# Designing a minibinder against a bacterial DUF3237 family protein

Target sequence: MALPWPHVAAEQEFPAGNRVLLVLPPEFQPLSGGTKYTVRAGGLGALCTVEGAGYFGARILLPSGSHIHGIEAAFDDNSEHGFGVVALYRSGEGTRDLLGLTPMSLARPLRDVVAFRLADPEIVREGFQYWLQVTLTAPEVCLRFVRVVYRSG

Starting binder, 81 residues: DIIEEFKKVDDEKEIVDFLNRLAKYVYKVIDKYKSKEAFEELIKLLKELKKLLKKKKNPKPRDSDFLEFYIERVENYKKEL

Backbone model:
Amino acid sequence: MALPWPHVAAEQEFPAGNRVLLVLPPEFQPLSGGTKYTVRAGGLGALCTVEGAGYFGARILLPSGSHIHGIEAAFDDNSEHGFGVVALYRSGEGTRDLLGLTPMSLARPLRDVVAFRLADPEIVREGFQYWLQVTLTAPEVCLRFVRVVYRSG
Amino acid sequence: DIIEEFKKVDDEKEIVDFLNRLAKYVYKVIDKYKSKEAFEELIKLLKELKKLLKKKKNPKPRDSDFLEFYIERVENYKKEL
């Protein structure tokens, strides 16, 4: 079984004229019922696990025909060992497709955004759900927010 | 060859870039191949990369824990097949 190994892509900036859909910690729900987590809405906001790793999902609601160019994710990463990542998924009719994945969060003392850009923007289609999956591997790694970068159709 | 490419990587930034690229590969394999054989091959690859990481001049705990996290994640997916 031959598994394709992707090439390292050069960093690219988002096109001018983009809009942003801001996705905040309260919009995320744990993907399993046993996940212990906190959501702080005040100040900078934070989604953190209480212990161990956690997986969280949030739906992206954009009109059909919108062009998703990528995402930016901001973490508060105070861990020497842990990290966070955000995946963009498209789901429909029993399938799930990974459209993109951020690099791992940057460890302290960081407030930098990690991001990915889609070389070919995703055109939002009826009948599919678009959603974010956040992985936080340790309690010292918190998600502050995600920005979905898009254009109107 | 993923193994041979990693053997040539020593700079910390290049190691992190390699690991981020590897995570994308892991997600793609999990989504595309729903077989115990594919997951076993992937786990073997990840474990070998972890061994090679320990032999780098300045191995970082975060990089080793990154690999261990994905090994555990693929093992859990395999159990659910």
């Amino acid at each position: 079984m031959a598994l394709p190994w992707p090439h390292v892509a050069a960093e690219q900036e988002f096109p001018a004229g983009n809009r942003v859909l801001l996705v905040l910690p309260p919009e995320f729900q744990p993907l399993s019922g046993g996940t212990k987590y906190t959501v702080r809405a005040g100040g900078l906001g934070a989604l953190c696990t209480v212990e161990g790793a956690g997986y969280f999902g949030a739906r992206i609601l954009l009109p059909s025909g919108s062009h998703i160019h990528g995402i930016e994710a901001a973490f508060d990463d105070n861990s020497e060992h842990g990290f966070g990542v955000v995946a963009l998924y498209r789901s429909g009719e029993g399938t799930r497709d990974l459209l993109g994945l951020t690099p791992m969060s940057l460890a302290r003392p960081l407030r930098d955004v990690v991001a990915f850009r889609l070389a070919d923007p995703e055109i939002v289609r009826e009948g599919f759900q678009y959603w974010l999956q956040v992985t936080l591997t340790a309690p010292e790694v918190c998600l502050r927010f995600v920005r979905v970068v898009y254009r109107s159709g | 060859d993923i193994i041979e490419e990693f053997k040539k990587v020593d700079d910390e930034k290049e190691i992190v870039d390699f690991l981020n690229r590897l995570a994308k590969y892991v997600y793609k394999v999990i989504d595309k191949y729903k077989s115990k054989e594919a997951f076993e091959e992937l786990i073997k690859l990840l474990k070998e990369l972890k061994k090679l990481l320990k032999k780098k001049k300045n191995p970082k705990p975060r990089d080793s824990d990154f690999l261990e996290f994905y090994i555990e994640r693929v093992e859990n997916y395999k159990k659910e097949l």

The site on this DUF3237 family protein combines strands and loops. In the starting design, binder helices 1 and 2 meet the target's N-terminal loop around Trp5, and helix 2 also reaches target Arg96, Leu98, Leu101 and Met104. Binder helix 4 covers the target loop from Ser79 to Phe83 and strand residues Tyr55, Asp77 and Thr135. All structures and binding outcomes here come from computer prediction, not from measurement.

1. E5Q. Binder Glu5, in helix 1, hydrogen-bonds to target Trp5. With E5Q in place, the binder is predicted to roughly match the starting design, which remains the best design so far. Gln5 keeps the hydrogen bond, suggesting that the indole NH needs only an acceptor, charged or neutral. Elsewhere, binder Arg73 gains a hydrogen bond to target Tyr55, and binder Val29 loses its packing on target Leu3.

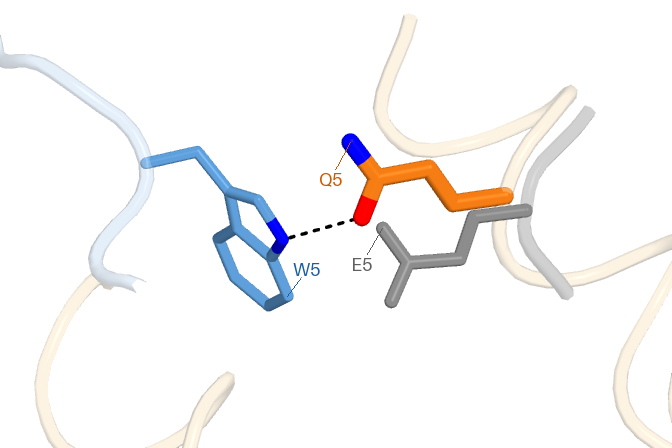
E5Q beside target Trp5, with the old side chain in gray, the new one in orange and the target in blue. The close-ups each come from a single predicted structure, whose polar contacts are dashed; the description keeps to bonds found in a majority of the models.

2. Y25A + R62Q + F69L. Binder Tyr25, in helix 2, lies along target Leu3 to Pro6. In helix 4, Arg62 forms a salt bridge with target Asp77 and hydrogen-bonds to the backbone of Ser79, Gly82 and Ser105, while Phe69 rests on target Tyr55, Phe83, Thr135 and Thr137. Edited this way, the binder is expected to bind far less strongly, and the mutant is dropped. No reliable bound arrangement emerges. Removing two aromatic rings and a charge probably weakens several patches at once, though the share of each change is unknown.

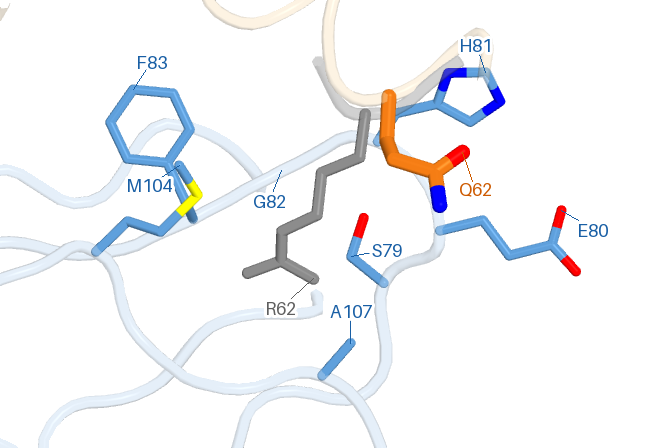
R62Q, with the mutant laid onto the earlier design's pose, near target Ser79 to Phe83, Met104 and Ala107.

3. F18M + N20L. Both positions are in binder helix 2. Phe18 packs against target Trp5, and Asn20 lies on target Pro103 and hydrogen-bonds to the Met104 backbone. Under these changes, predicted affinity falls sharply, so neither is kept. The mutant cannot be placed on the target with confidence. Leucine has no amide to make the backbone bond, and methionine is a floppier partner for tryptophan than a ring is, so either could be responsible.

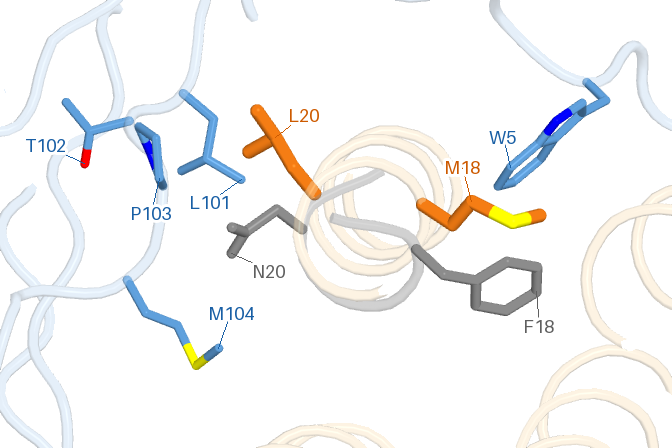
N20L and F18M with target Trp5 and Leu101 to Met104.

4. Y27F. Binder Tyr27, in helix 2, packs on target Leu98 and Leu101. According to the prediction, Y27F makes the binder worse at holding the target, and tyrosine stays. Phe27 still touches Leu98 but loses Leu101. Since only the hydroxyl is removed, that group probably helps seat the ring.

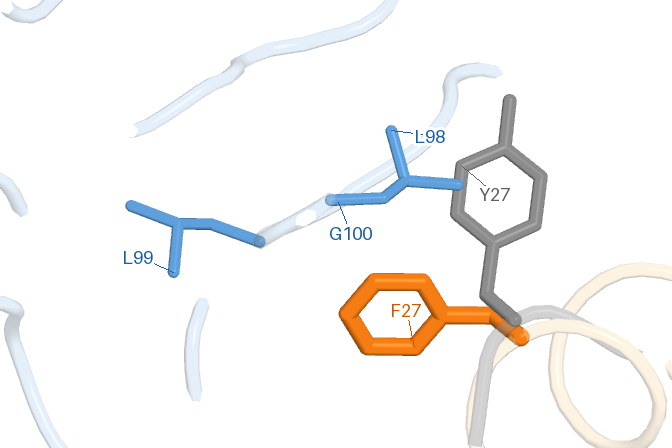
Y27F, with the old binder laid onto the new pose, near target Leu98, Leu99 and Gly100.

5. E41K + D65G. Binder Glu41, in helix 3, only grazes target Met1. Asp65, in helix 4, packs against target His81 and hydrogen-bonds to it. The prediction marks this pair as probably tighter than the starting design, and it becomes the best design so far. Lys41 remains peripheral, and Gly65 just brushes target His81 and Phe83. Binder Arg73 gains a hydrogen bond to target Gln133, while Arg21 loses target His7 and Arg62 loses target Ser105. These contacts do not readily explain the gain. Removing acidic residues may suit a site containing Asp77 and Glu80, but neither change is tested alone.

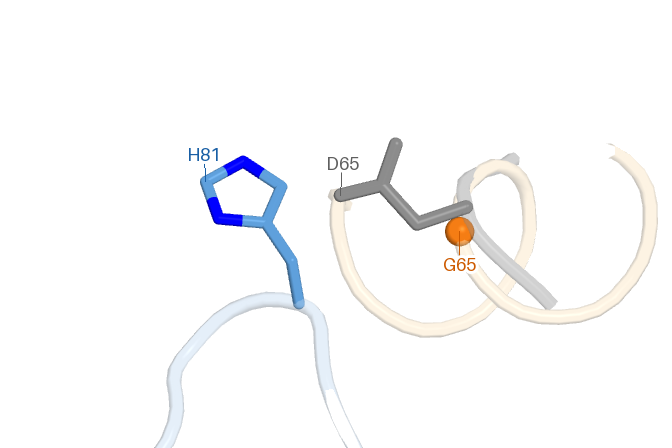
D65G beside target His81.

6. F18Y + D31F. In binder helix 2, Phe18 touches target Trp5 and Asp31 forms a salt bridge with target Arg96. With both changes in place, the binder is predicted to underperform the best design so far, and they are discarded. Tyr18 still meets Trp5. Phe31 packs on target Tyr89 but gives up the salt bridge, and binder Arg73 loses its bond to target Gln133. The lost charge pair is a plausible cause, although the new hydroxyl at position 18 may also cost something.

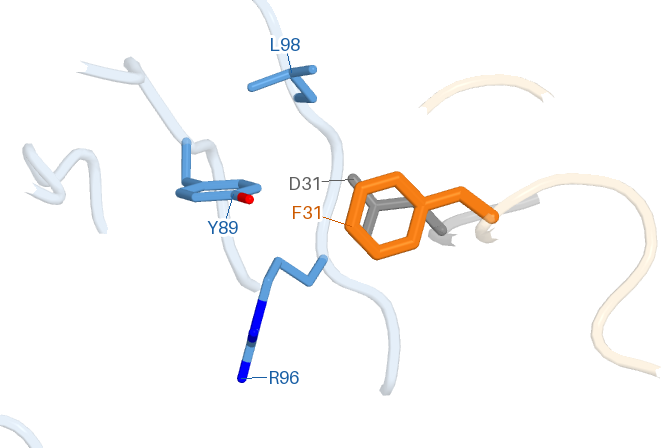
D31F among target Tyr89, Arg96 and Leu98.

7. Y33L + F69Y + R73V. Binder Tyr33, in a loop, packs on target Met1 and Leu3. In helix 4, Phe69 occupies the patch around target Tyr55 and Phe83, and Arg73 lies on Tyr55 and bonds to target Gln133. The edited binder is expected to bind much less strongly and is not carried forward. Leu33 and Val73 make no lasting contact. Tyr69 keeps its packing and adds a hydrogen bond to Tyr55, and binder Arg62 and Tyr77 gain bonds to target Ser105 and Arg96, respectively. These additions apparently cannot offset the shorter reach at positions 33 and 73, though Tyr69 itself may also be unfavorable.

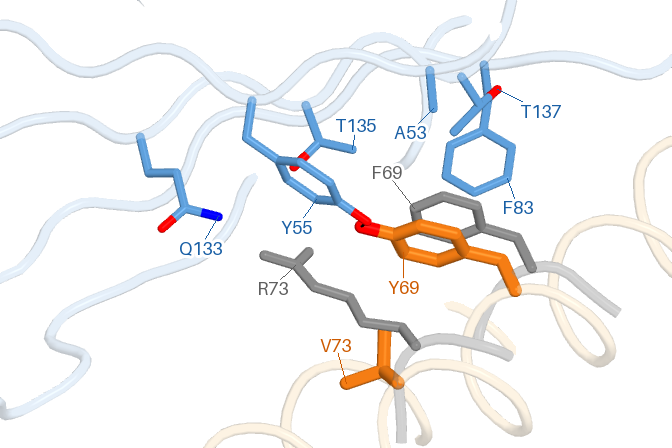
F69Y and R73V with target Tyr55, Phe83, Gln133, Thr135 and Thr137.

8. K24I. Binder Lys24, in helix 2, packs against target Leu101. Under K24I, computed affinity goes up, and this mutant becomes the best design so far. Ile24 has the same partner. A branched hydrocarbon probably fits against leucine better than a flexible lysine does, and it avoids holding a charge beside a nonpolar surface.

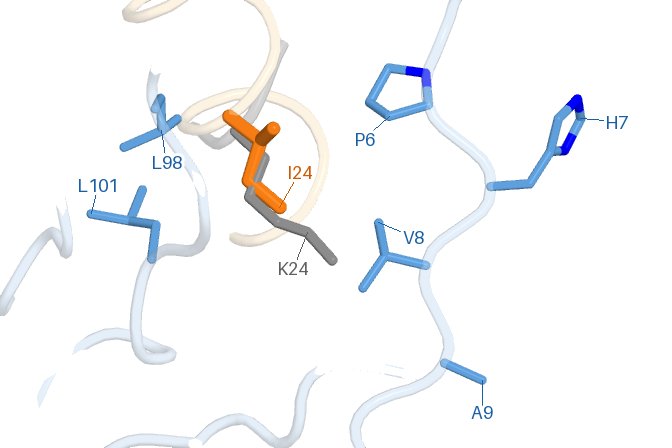
K24I near target Pro6, Val8, Leu98 and Leu101.

9. A23G + K28L + A38S. In binder helix 2, Ala23 is in marginal contact with target Leu101, as is Lys28 with target Leu3 and Leu98. Ala38, in helix 3, has no regular partner. According to the prediction, these changes make the binder better at holding the target, and all three join the best design so far. Leu28 packs on both Leu3 and Leu98, while Gly23 and Ser38 stay at the fringe. Binder Tyr27 now reaches target Ala87, Asp31 packs on target Tyr89, and Lys32 trades target Leu3 for a hydrogen bond to the target Arg96 backbone. Leu28 is the likeliest contributor, as it bridges two hydrophobic residues, but its effect is not isolated.

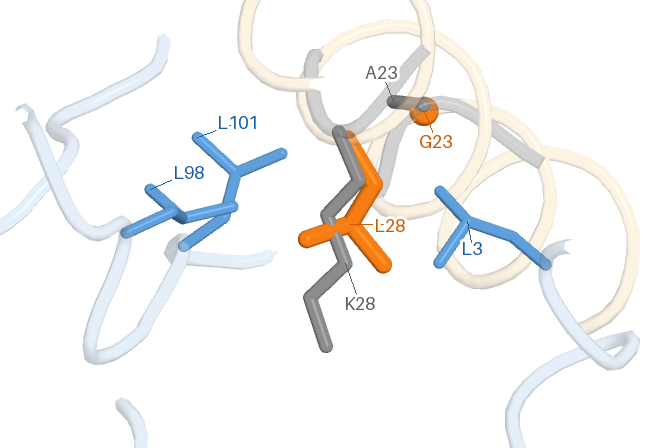
K28L and A23G with target Leu3, Leu98 and Leu101.

10. Y33K. Binder Tyr33, in the loop after helix 2, rests on target Leu3. Y33K is predicted to be about indistinguishable from the best design so far and is not adopted. Lys33 still packs on Leu3 and bonds to the target Met1 backbone, and binder Lys32 regains Leu3. A long side chain seems able to stand in for the ring here.

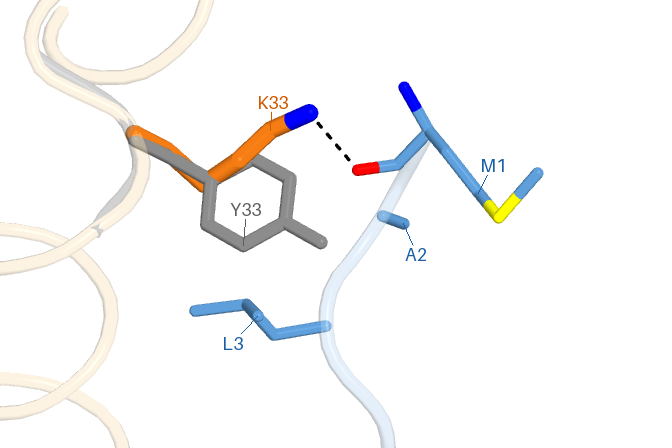
Y33K beside target Met1, Ala2 and Leu3.

11. R21Q. Binder Arg21, in helix 2, packs on target Trp5, Pro6 and Val8 and hydrogen-bonds to the Pro6 backbone. With R21Q in place, the binder appears in the prediction to match the best design so far, which is retained. Gln21 only skims Pro6, and binder Glu5 loses its bond to target Trp5. These interactions therefore seem to contribute little net strength.

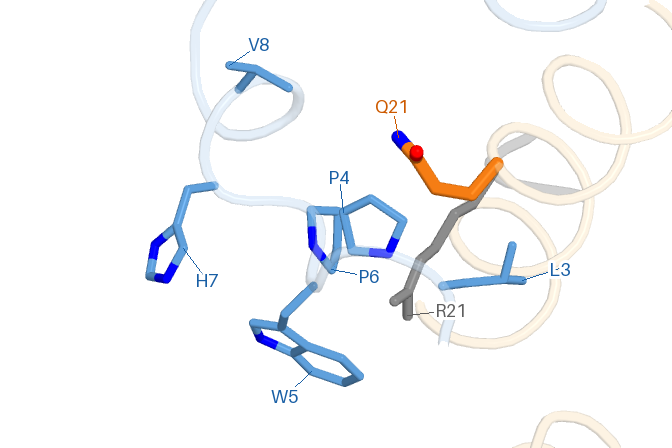
R21Q along target Leu3 to Val8.

12. F18Y + Y27N + F69D. Binder Phe18 touches target Trp5. Tyr27 now packs on target Ala87, Leu98 and Leu101 and hydrogen-bonds to Thr135, while Phe69 covers target Ala53, Tyr55, Phe83, Thr135 and Thr137. This mutant is expected to bind far less strongly and is set aside. No dependable complex is predicted. Small polar residues at 27 and 69 would probably leave nonpolar surface uncovered, although the effects cannot be separated. The bond from Tyr27 to Thr135 also suggests a role for the hydroxyl removed in mutant 4.

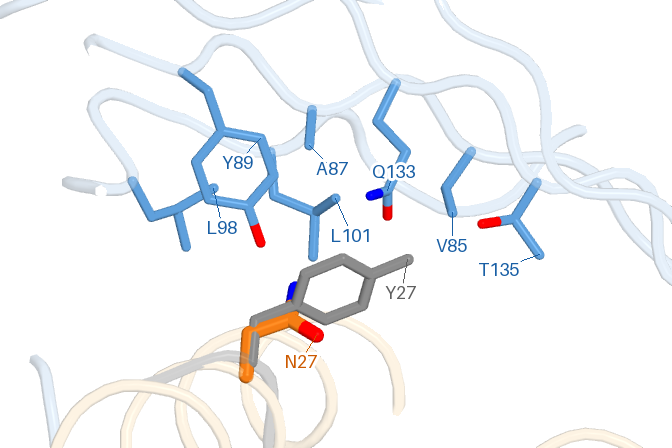
Y27N, with the mutant laid onto the earlier design's pose, near target Ala87, Leu98, Leu101 and Thr135.

13. V29Y. Binder Val29, in helix 2, has only glancing contact with target Leu3. Under V29Y, predicted affinity holds about steady, so valine stays. Tyr29 packs on Leu3, and binder Tyr33 bonds to that residue's backbone. However, binder Tyr27 loses target Ala87, and Asp31 loses target Tyr89. Gains on the N-terminal loop may be cancelled by losses on the strands.

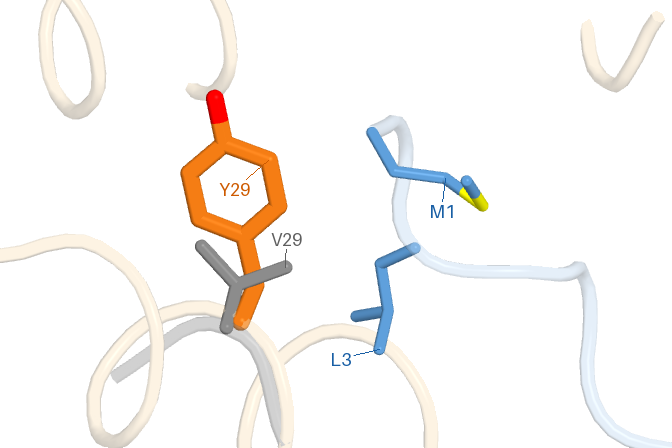
V29Y beside target Met1 and Leu3.

14. V16I + Y70H. Binder Val16, in helix 2, grazes target Met104, and Tyr70, in helix 4, packs on target Phe83. According to the prediction, the pair makes the binder no better or worse at holding the target, and it is not kept. Ile16 and His70 touch those partners only lightly. Binder Tyr27 loses target Ala87 and Leu98, and Phe69 loses target Ala53. The contacts do not explain why this costs so little.

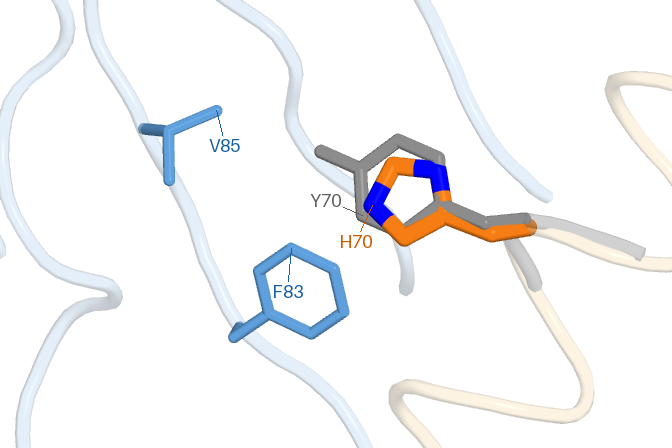
Y70H near target Phe83 and Val85.

15. R21N. Binder Arg21 lies across target Trp5, Pro6 and Val8, bonding to the Pro6 backbone. R21N is predicted to be probably on a par with the best design so far, so arginine remains. Asn21 keeps these contacts and adds a bond to the target Val8 backbone, while binder Glu5 again loses its bond to Trp5. Together with R21Q, this suggests that position 21 needs neither a charge nor close packing.

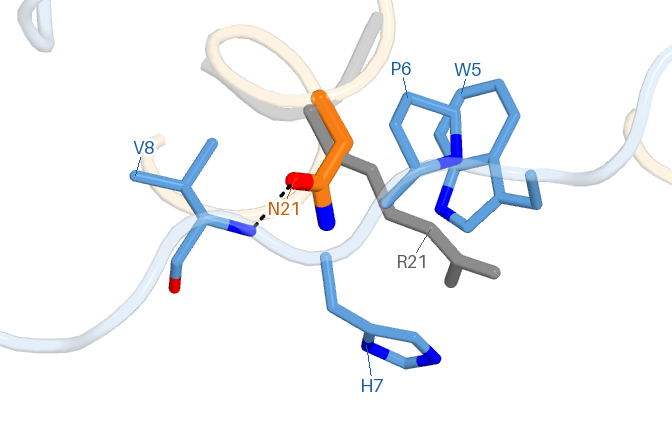
R21N beside target Trp5, Pro6, His7 and Val8.

16. Y25H + L28M. In binder helix 2, Tyr25 packs on target Leu3, Trp5 and Pro6, and Leu28 on target Leu3 and Leu98. With both changes in place, the binder is predicted to roughly equal the best design so far, and neither is adopted. His25 packs on target Leu3, Pro4 and Trp5 and bonds to the Pro4 backbone, while Met28 shifts to Pro4. The flexible-looking N-terminal loop may simply accommodate a different ring and a different hydrophobic chain.

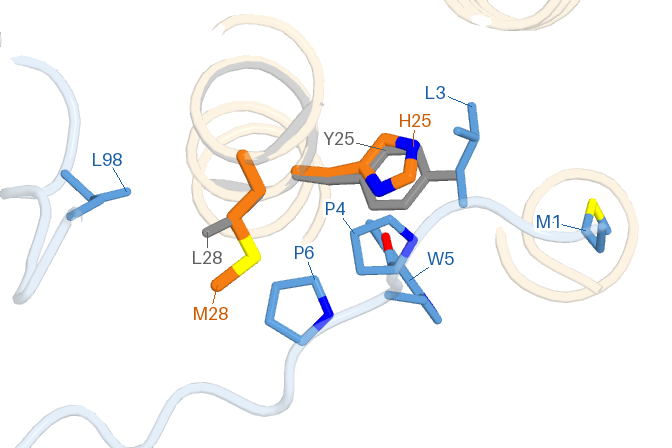
Y25H and L28M with target Leu3 to Pro6 and Leu98.

The best design overall is mutant 9, which carries A23G + K24I + K28L + A38S + E41K + D65G. It is predicted to bind far better than the starting design, with a confidently modelled interface.

Final binder: DIIEEFKKVDDEKEIVDFLNRLGIYVYLVIDKYKSKESFEKLIKLLKELKKLLKKKKNPKPRDSGFLEFYIERVENYKKEL

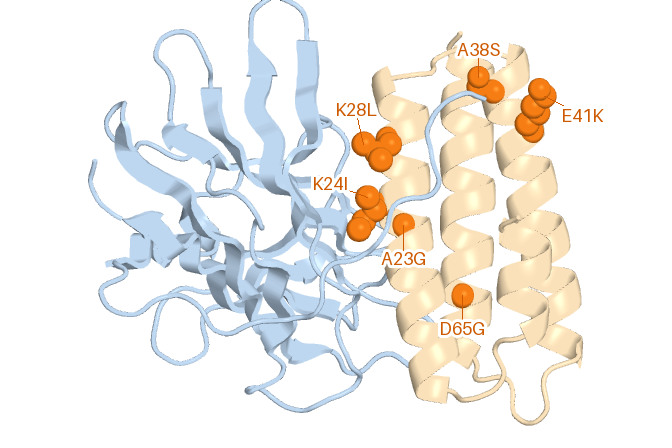
The final complex, with the target in pale blue, the binder in pale orange and side chains that differ from the start as orange spheres.

## What the target wants from a binder

The predictions favor a hydrophobic face on binder helix 2 against target Leu3, Pro6, Leu98 and Leu101. The clearest single-change evidence is for isoleucine over lysine at 24 and tyrosine over phenylalanine at 27. Position 28 appears to suit leucine or methionine, and position 25 a ring, either tyrosine or histidine.

The predictions also favor keeping binder Phe18 on target Trp5, Phe69 on the Tyr55 and Phe83 patch, and the polar pairs: binder Asn20 with the target Met104 backbone, Asp31 with Arg96, Arg62 with Asp77, and Arg73 with Gln133. Every mutant altering one of these ranks lower, but each carries several changes, so their individual importance is inferred.

Binder positions 5, 21 and 29 tolerate the changes tried, position 33 accepts lysine, and the contact between position 65 and target His81 appears dispensable. The predictions argue against stripping aromatic rings from the interface, breaking its salt bridges, or leaving a lysine where a hydrophobic side chain could meet the target's leucines. Extra contacts alone do not reliably raise predicted affinity.